Biochemist: The target is a DUF5659 domain-containing protein from unclassified Caudoviricetes, and the binder is a 66-residue minibinder.

Target sequence: MEQPRTFKEALPMGFALLMSARLSEMGIKNSEIKDVKLGVNNFFVELEGTKGKFFWKKDYFVRFIFNSYRNPKDYDIVTRRIYK

Starting binder: MTKRERIKKAIKDLIIILRKILLKIEEVEREPPSEPSRGHIENLIDFAKTVIESEAQRIKDILEEN

Where do they meet?

Structural biologist: Binder helix 1 lies against target Ile33, Asp35, Val36 and Leu38. Helix 2 covers the stretch from Leu38 to Asn41, plus Phe15, Phe43, Tyr69 and Arg70. All structures and outcomes here are computed predictions, with no binding measured. Each round alters the best design so far, the parent.

Biochemist: Binder lysine 20 to isoleucine replaces a residue that forms a salt bridge with target Asp35 and touches Val36. Is it correct to say this outperforms the parent?

Structural biologist: No, it is predicted to underperform, so lysine stays. No reliable pose emerges, but isoleucine cannot form a salt bridge, which may explain the loss.

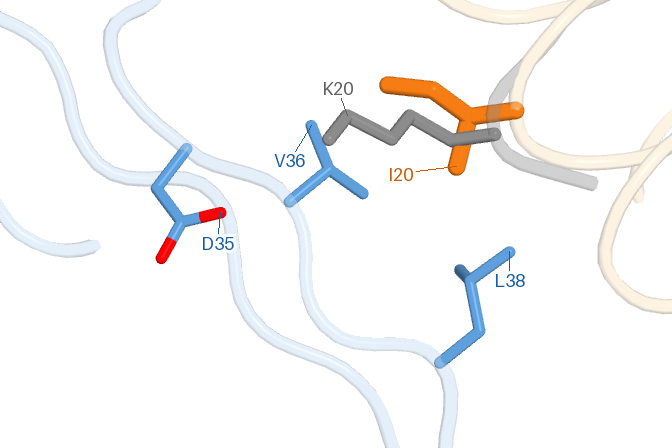
Lysine 20 to isoleucine, with the old side chain gray, the new one orange, and target Asp35, Val36 and Leu38 blue. The close-ups each come from a single predicted structure, whose polar contacts are dashed; the text counts only contacts that most of the models share.

Biochemist: Binder Phe47 nestles among target Phe15, Leu38, Phe43 and Tyr69. Does phenylalanine 47 to glutamate damage the interface?

Structural biologist: Yes, predicted binding suffers badly, and the change is dropped. The binder cannot be placed with confidence. Presumably this oily patch suits an aromatic ring, while burying a charge there is costly.

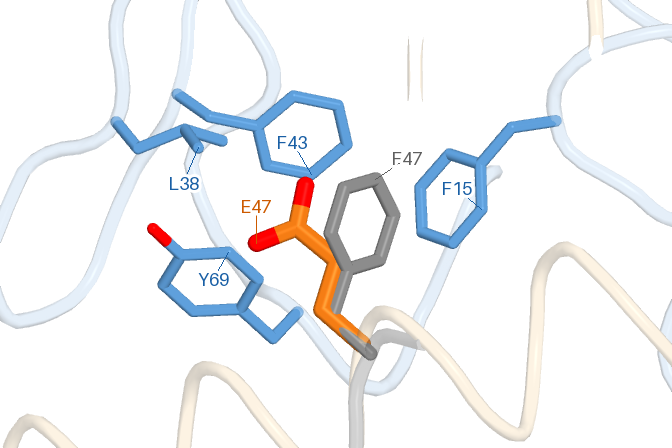
Phenylalanine 47 to glutamate, overlaid on the parent's pose, with target Phe15, Leu38, Phe43 and Tyr69.

Biochemist: Binder His40 hydrogen-bonds to the backbone of target Leu38 and Gly39, and rests against Gly39 and Val40. Following histidine 40 to phenylalanine, how does binding compare?

Structural biologist: It is predicted to be comparable, and the parent stays. Phenylalanine still meets Gly39 and Val40, so ring packing may offset the missing hydrogen bonds in this pose.

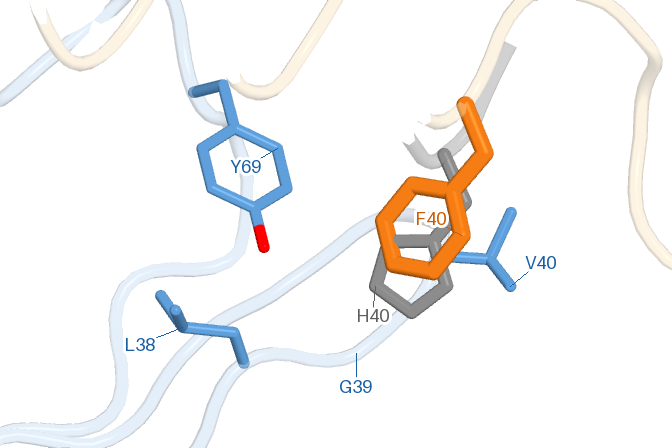
Histidine 40 to phenylalanine, with target Leu38, Gly39, Val40 and Tyr69.

Biochemist: Binder Ile17 touches target Ile33. Does isoleucine 17 to methionine outperform the parent?

Structural biologist: Yes, it is predicted to, and it becomes the parent. The pose shifts, with Met17 reaching target Glu9, Ala10, Leu11 and Val36. Binder Asp13 and Ile16 leave Ile33, and Lys20 leaves Val36. In exchange, binder Lys9 hydrogen-bonds to the backbone of target Phe7, while Asp13 meets target Lys8 and bonds backbone to backbone with Ala10. The longer, flexible methionine probably helps seat helix 1 against this N-terminal loop.

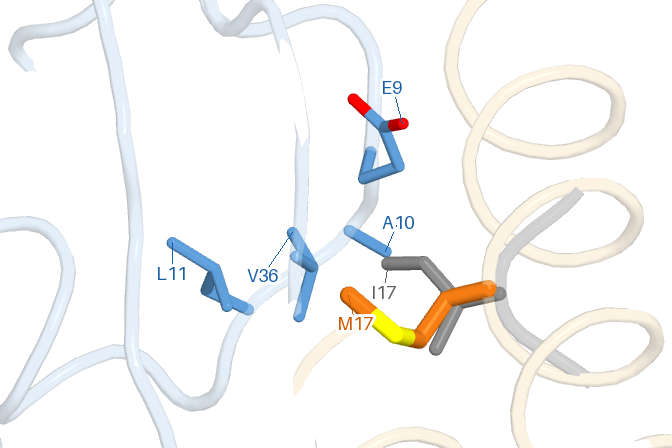
Isoleucine 17 to methionine, the old binder overlaid on the new pose, with target Glu9, Ala10, Leu11 and Val36.

Biochemist: Binder Thr50 rests on target Pro12. Does threonine 50 to isoleucine harm the interface?

Structural biologist: No, predicted binding holds, though the change is not kept. Isoleucine also touches Pro12, and binder Lys20 regains target Val36. Either branched side chain seems adequate against the proline ring.

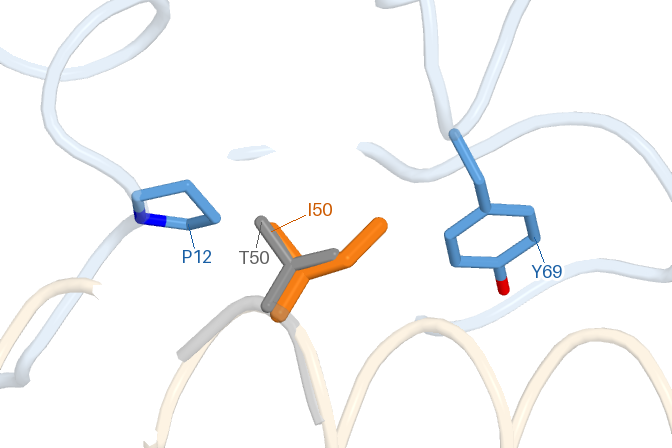
Threonine 50 to isoleucine, with target Pro12 and Tyr69.

Biochemist: Binder Asp13 contacts target Lys8, Glu9 and Ala10, and Met17 contacts Glu9, Ala10, Leu11 and Val36. Following aspartate 13 to serine with methionine 17 to valine, how does the binder compare?

Structural biologist: It is predicted to bind far worse, with no dependable pose, so neither is kept. Valine may be too short to fill methionine's place, but the two effects cannot be separated.

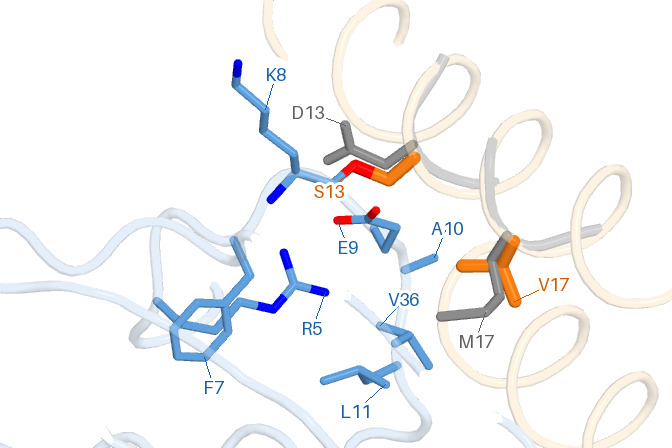
Aspartate 13 to serine and methionine 17 to valine, overlaid on the parent's pose, with target Phe7 through Leu11 and Val36.

Biochemist: Binder Lys24 lies against target Leu38. Is lysine 24 to glutamate an improvement?

Structural biologist: No, it underperforms in the prediction and is dropped. Glutamate still touches Leu38, but the loop contacts that binder Lys9 and Asp13 gained alongside Met17 disappear. Reversing the charge may unsettle helix 1, though the local contact does not explain it.

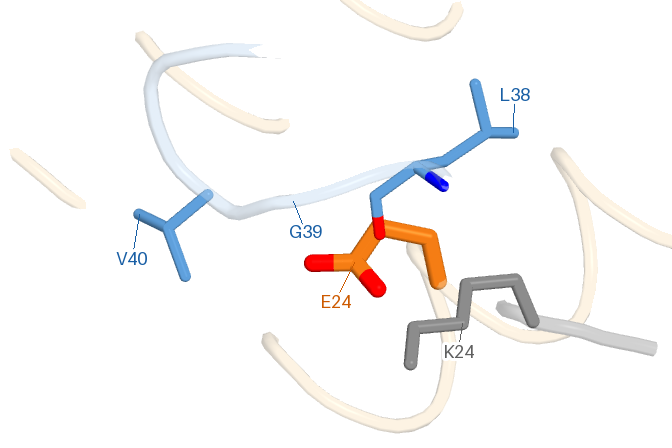
Lysine 24 to glutamate, with target Leu38, Gly39 and Val40.

Biochemist: Binder Glu55 forms a salt bridge with target Arg5 and touches Ala10. Does glutamate 55 to proline damage the interface?

Structural biologist: Yes, binding is expected to suffer, so glutamate stays. Proline makes no lasting contact and the pose shifts. Binder Lys20 and Leu44 pick up target Val36 and Tyr69 respectively, but those same loop contacts go. Proline removes the charge and probably distorts helix 2.

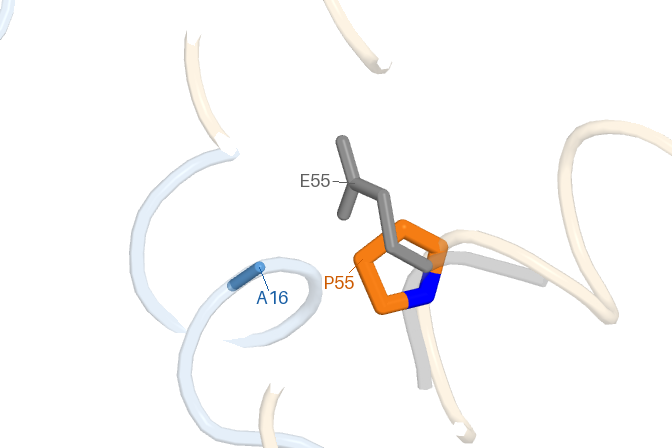
Glutamate 55 to proline, the old binder overlaid on the new pose, with target Ala16.

Biochemist: In this parent, binder His40 still bonds to the backbone of target Leu38 and Gly39. How does histidine 40 to phenylalanine compare here?

Structural biologist: Predicted binding is worse, so histidine remains. The ring touches target Gly39 and Val40, but the pose moves. Binder Met17 gains target Ile33 and Lys20 gains Val36, while the same loop contacts are lost. Since the starting design tolerates this change, histidine's value apparently depends on how the binder sits.

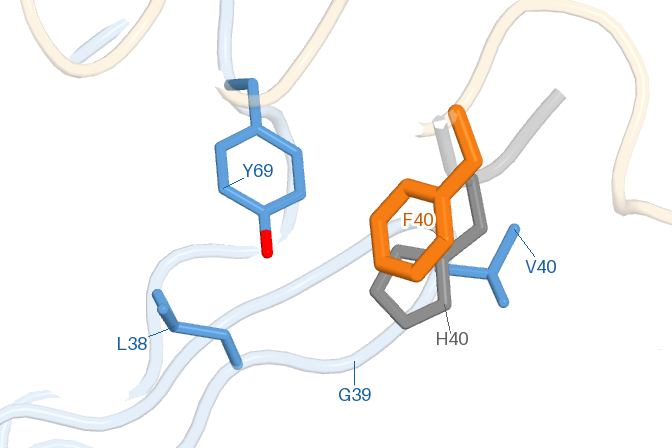
Histidine 40 to phenylalanine, beside target Leu38, Gly39, Val40 and Tyr69.

Biochemist: Binder Glu65, in the tail, has no persistent target contact. Does glutamate 65 to lysine outperform the parent?

Structural biologist: No, it is predicted to do far worse and is discarded. Its placement is uncertain, and the contacts offer no explanation.

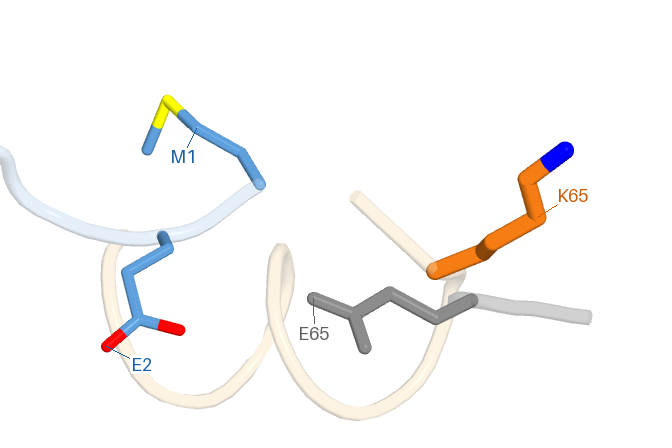
Glutamate 65 to lysine, overlaid on the parent's pose, with target Met1 and Glu2.

Biochemist: Binder Ser54 touches target Pro12 and hydrogen-bonds to the backbone of Met13. Does serine 54 to histidine hurt?

Structural biologist: Yes, modelled binding suffers, and serine stays. Histidine meets target Gly14 in a shifted pose. Binder Asp13, Lys20 and Phe47 gain target Ile33, Val36 and Phe15 respectively, but the Lys9 and Asp13 loop contacts go again. The ring is probably too bulky where a small hydroxyl reaches the backbone.

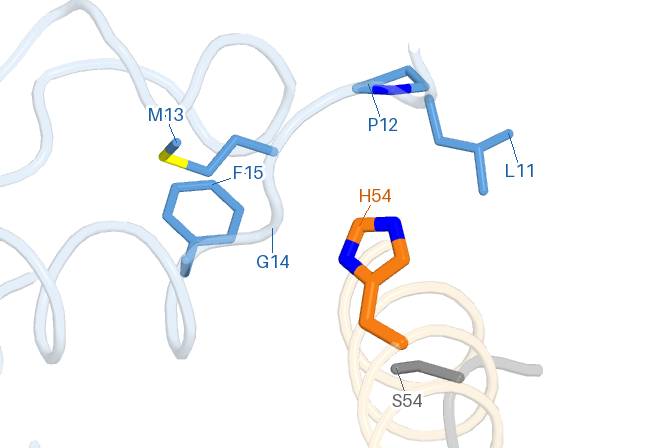
Serine 54 to histidine, with target Leu11 through Phe15.

Biochemist: Binder Ile62 makes no lasting contact with the target. Following isoleucine 62 to valine, how does binding compare?

Structural biologist: It is computed to be similar, and the parent stands. Valine also stays clear, perhaps explaining the tolerance, although binder Lys9 loses target Phe7, Met17 loses Leu11, and Lys20 loses a salt bridge to Glu9.

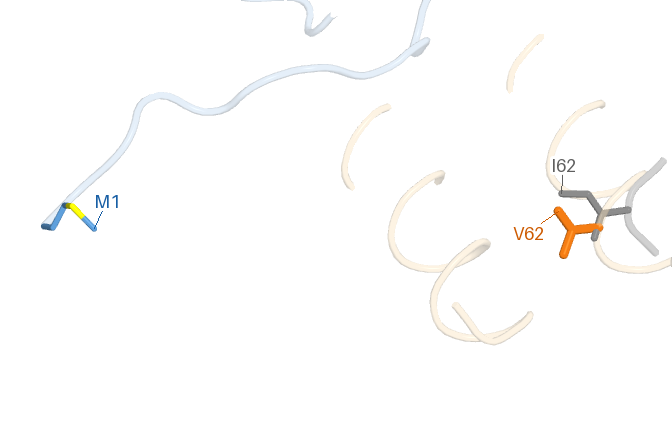
Isoleucine 62 to valine, with target Met1.

Biochemist: Binder Pro36 only grazes target Val40. Is it fair to say proline 36 to glutamate beats the parent?

Structural biologist: Yes, predicted binding improves, and this becomes the parent. Glutamate has no stable target partner. However, binder Lys20 hydrogen-bonds to the backbone of target Val36 and touches Leu38, and Lys24 bonds to the Leu38 backbone. Meanwhile, binder Met17 loses target Leu11 and His40 loses its backbone bonds. The benefit may be indirect, through altered geometry near the start of helix 2.

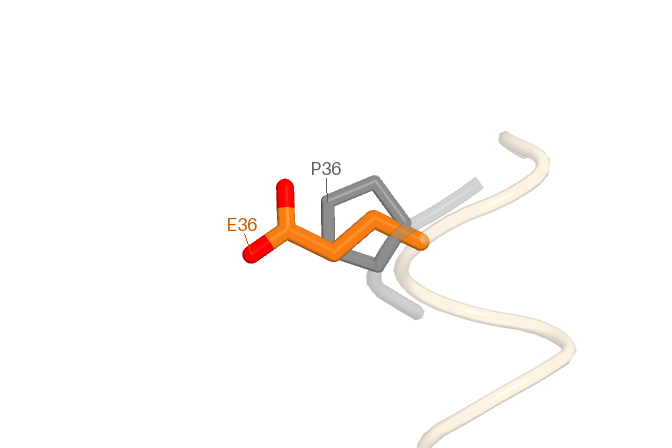
Proline 36 to glutamate, the old binder overlaid on the new pose, with no target residue near enough to draw.

Biochemist: Binder Met17 now touches target Ala10 and Val36, while Arg58 has no regular partner. Does methionine 17 to serine with arginine 58 to threonine damage the interface?

Structural biologist: Yes, predicted binding falls sharply, and both are dropped. No trustworthy pose emerges. Losing methionine's nonpolar reach is the likelier cause, though this round isolates neither change.

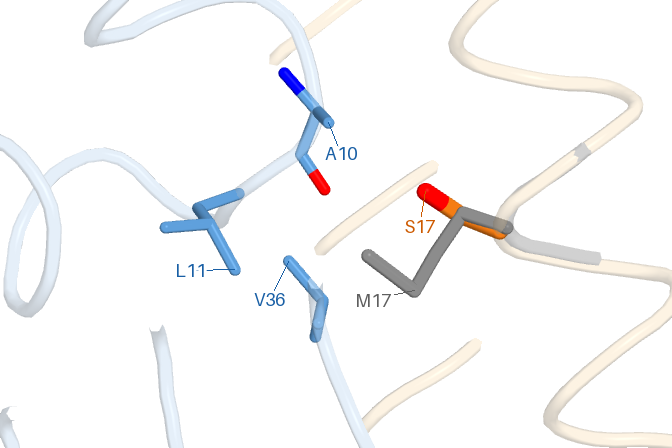
Methionine 17 to serine, overlaid on the parent's pose, with target Ala10, Leu11 and Val36.

Biochemist: How does arginine 58 to glutamine alone compare, at that same unengaged binder position?

Structural biologist: It is predicted to bind comparably and is not carried forward. Glutamine brushes target Arg5, and binder Met17 adds target Leu38. Arginine seems dispensable here.

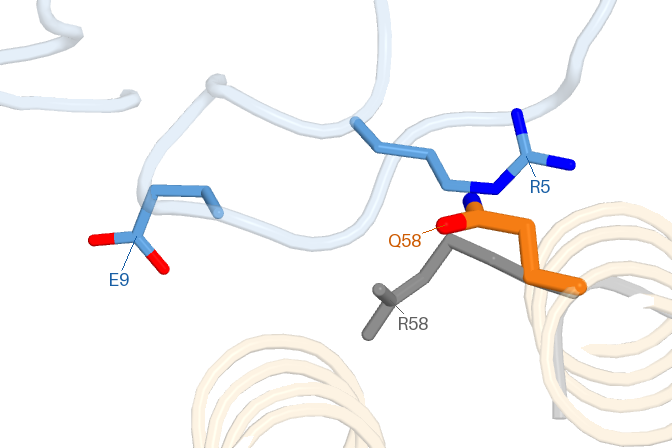
Arginine 58 to glutamine, with target Arg5 and Glu9.

Biochemist: Neither Gly39 nor Arg58 of the binder consistently touches the target. Does glycine 39 to isoleucine with arginine 58 to lysine outperform the parent?

Structural biologist: Yes, in the prediction, and both are kept. Ile39 skims target Val40 and Asn41, while Lys58 remains unengaged. Binder Glu36 now meets Val40 and His40 recovers its backbone bonds, although Lys20 loses its bond to target Val36, and both Lys20 and Ile21 leave Leu38. Replacing flexible glycine may steady helix 2, but neither change can be credited alone.

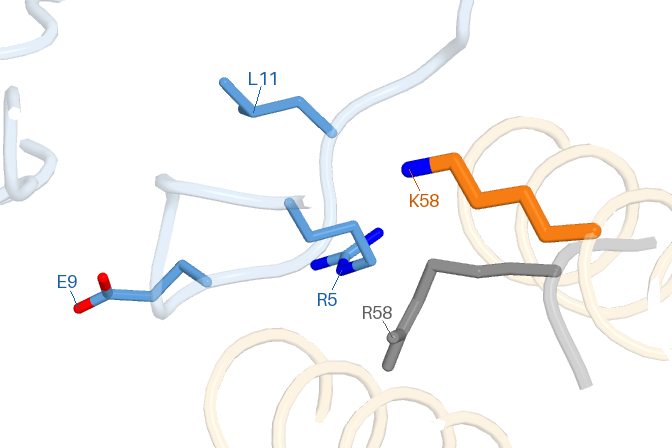
Arginine 58 to lysine, with target Arg5, Glu9 and Leu11.

Biochemist: Binder Asp13 lies against target Lys8, Glu9 and Ala10, bonding backbone to backbone with Ala10. Does aspartate 13 to alanine harm the interface?

Structural biologist: No, it is predicted to benefit binding, and it is kept. Alanine retains Glu9, Ala10 and the backbone bond, while binder Lys20 loses its salt bridge to Glu9. A small, helix-favoring residue probably sits more comfortably beside acidic Glu9 than another negative charge does.

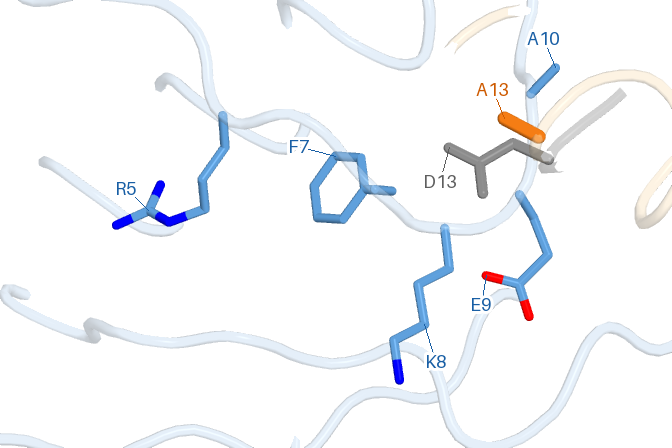
Aspartate 13 to alanine, with target Arg5 and Phe7 through Ala10.

Biochemist: Which design is best overall?

Structural biologist: The one carrying Ala13, Met17, Glu36, Ile39 and Lys58. It is predicted to bind far better than the start, with a confidently modelled interface.

Its sequence: MTKRERIKKAIKALIIMLRKILLKIEEVEREPPSEESRIHIENLIDFAKTVIESEAQKIKDILEEN

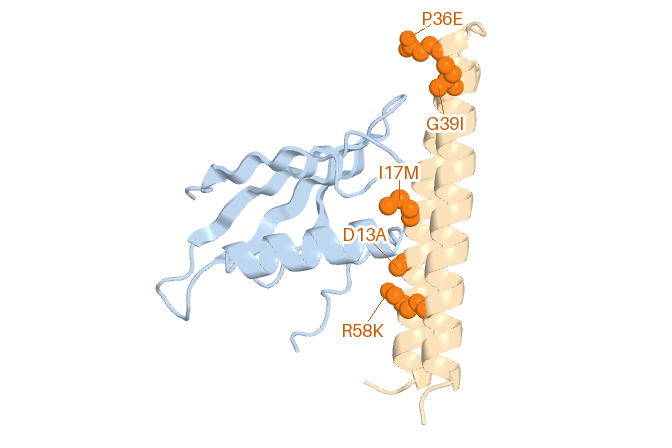
The final complex, with the target pale blue, the binder pale orange, and side chains that differ from the start as orange spheres.

Biochemist: What does this target want from a binder?

Structural biologist: On helix 1, the predictions favor a small, uncharged residue at 13, its backbone bonded to target Ala10, and a long, flexible, nonpolar one at 17, spanning the N-terminal loop and Val36. They also favor keeping lysines at 20 and 24, beside target Val36 and Leu38.

On helix 2, they favor an aromatic ring at 47 against target Pro12, Phe43 and Tyr69, histidine at 40 and a small hydroxyl at 54 to bond with the target backbone, and glutamate over proline at 36 and 55. Binder Asn43 hydrogen-bonds to target Val40 and Asn41, and Asp46 pairs with Arg70, though neither position is varied. Positions 50, 58 and 62 tolerate modest changes.

The predictions disfavor glutamate at 24 or 47, isoleucine at 20, bulk at 54 and, for unclear reasons, lysine at 65. Short side chains at 17 also look risky, although they appear only in paired changes.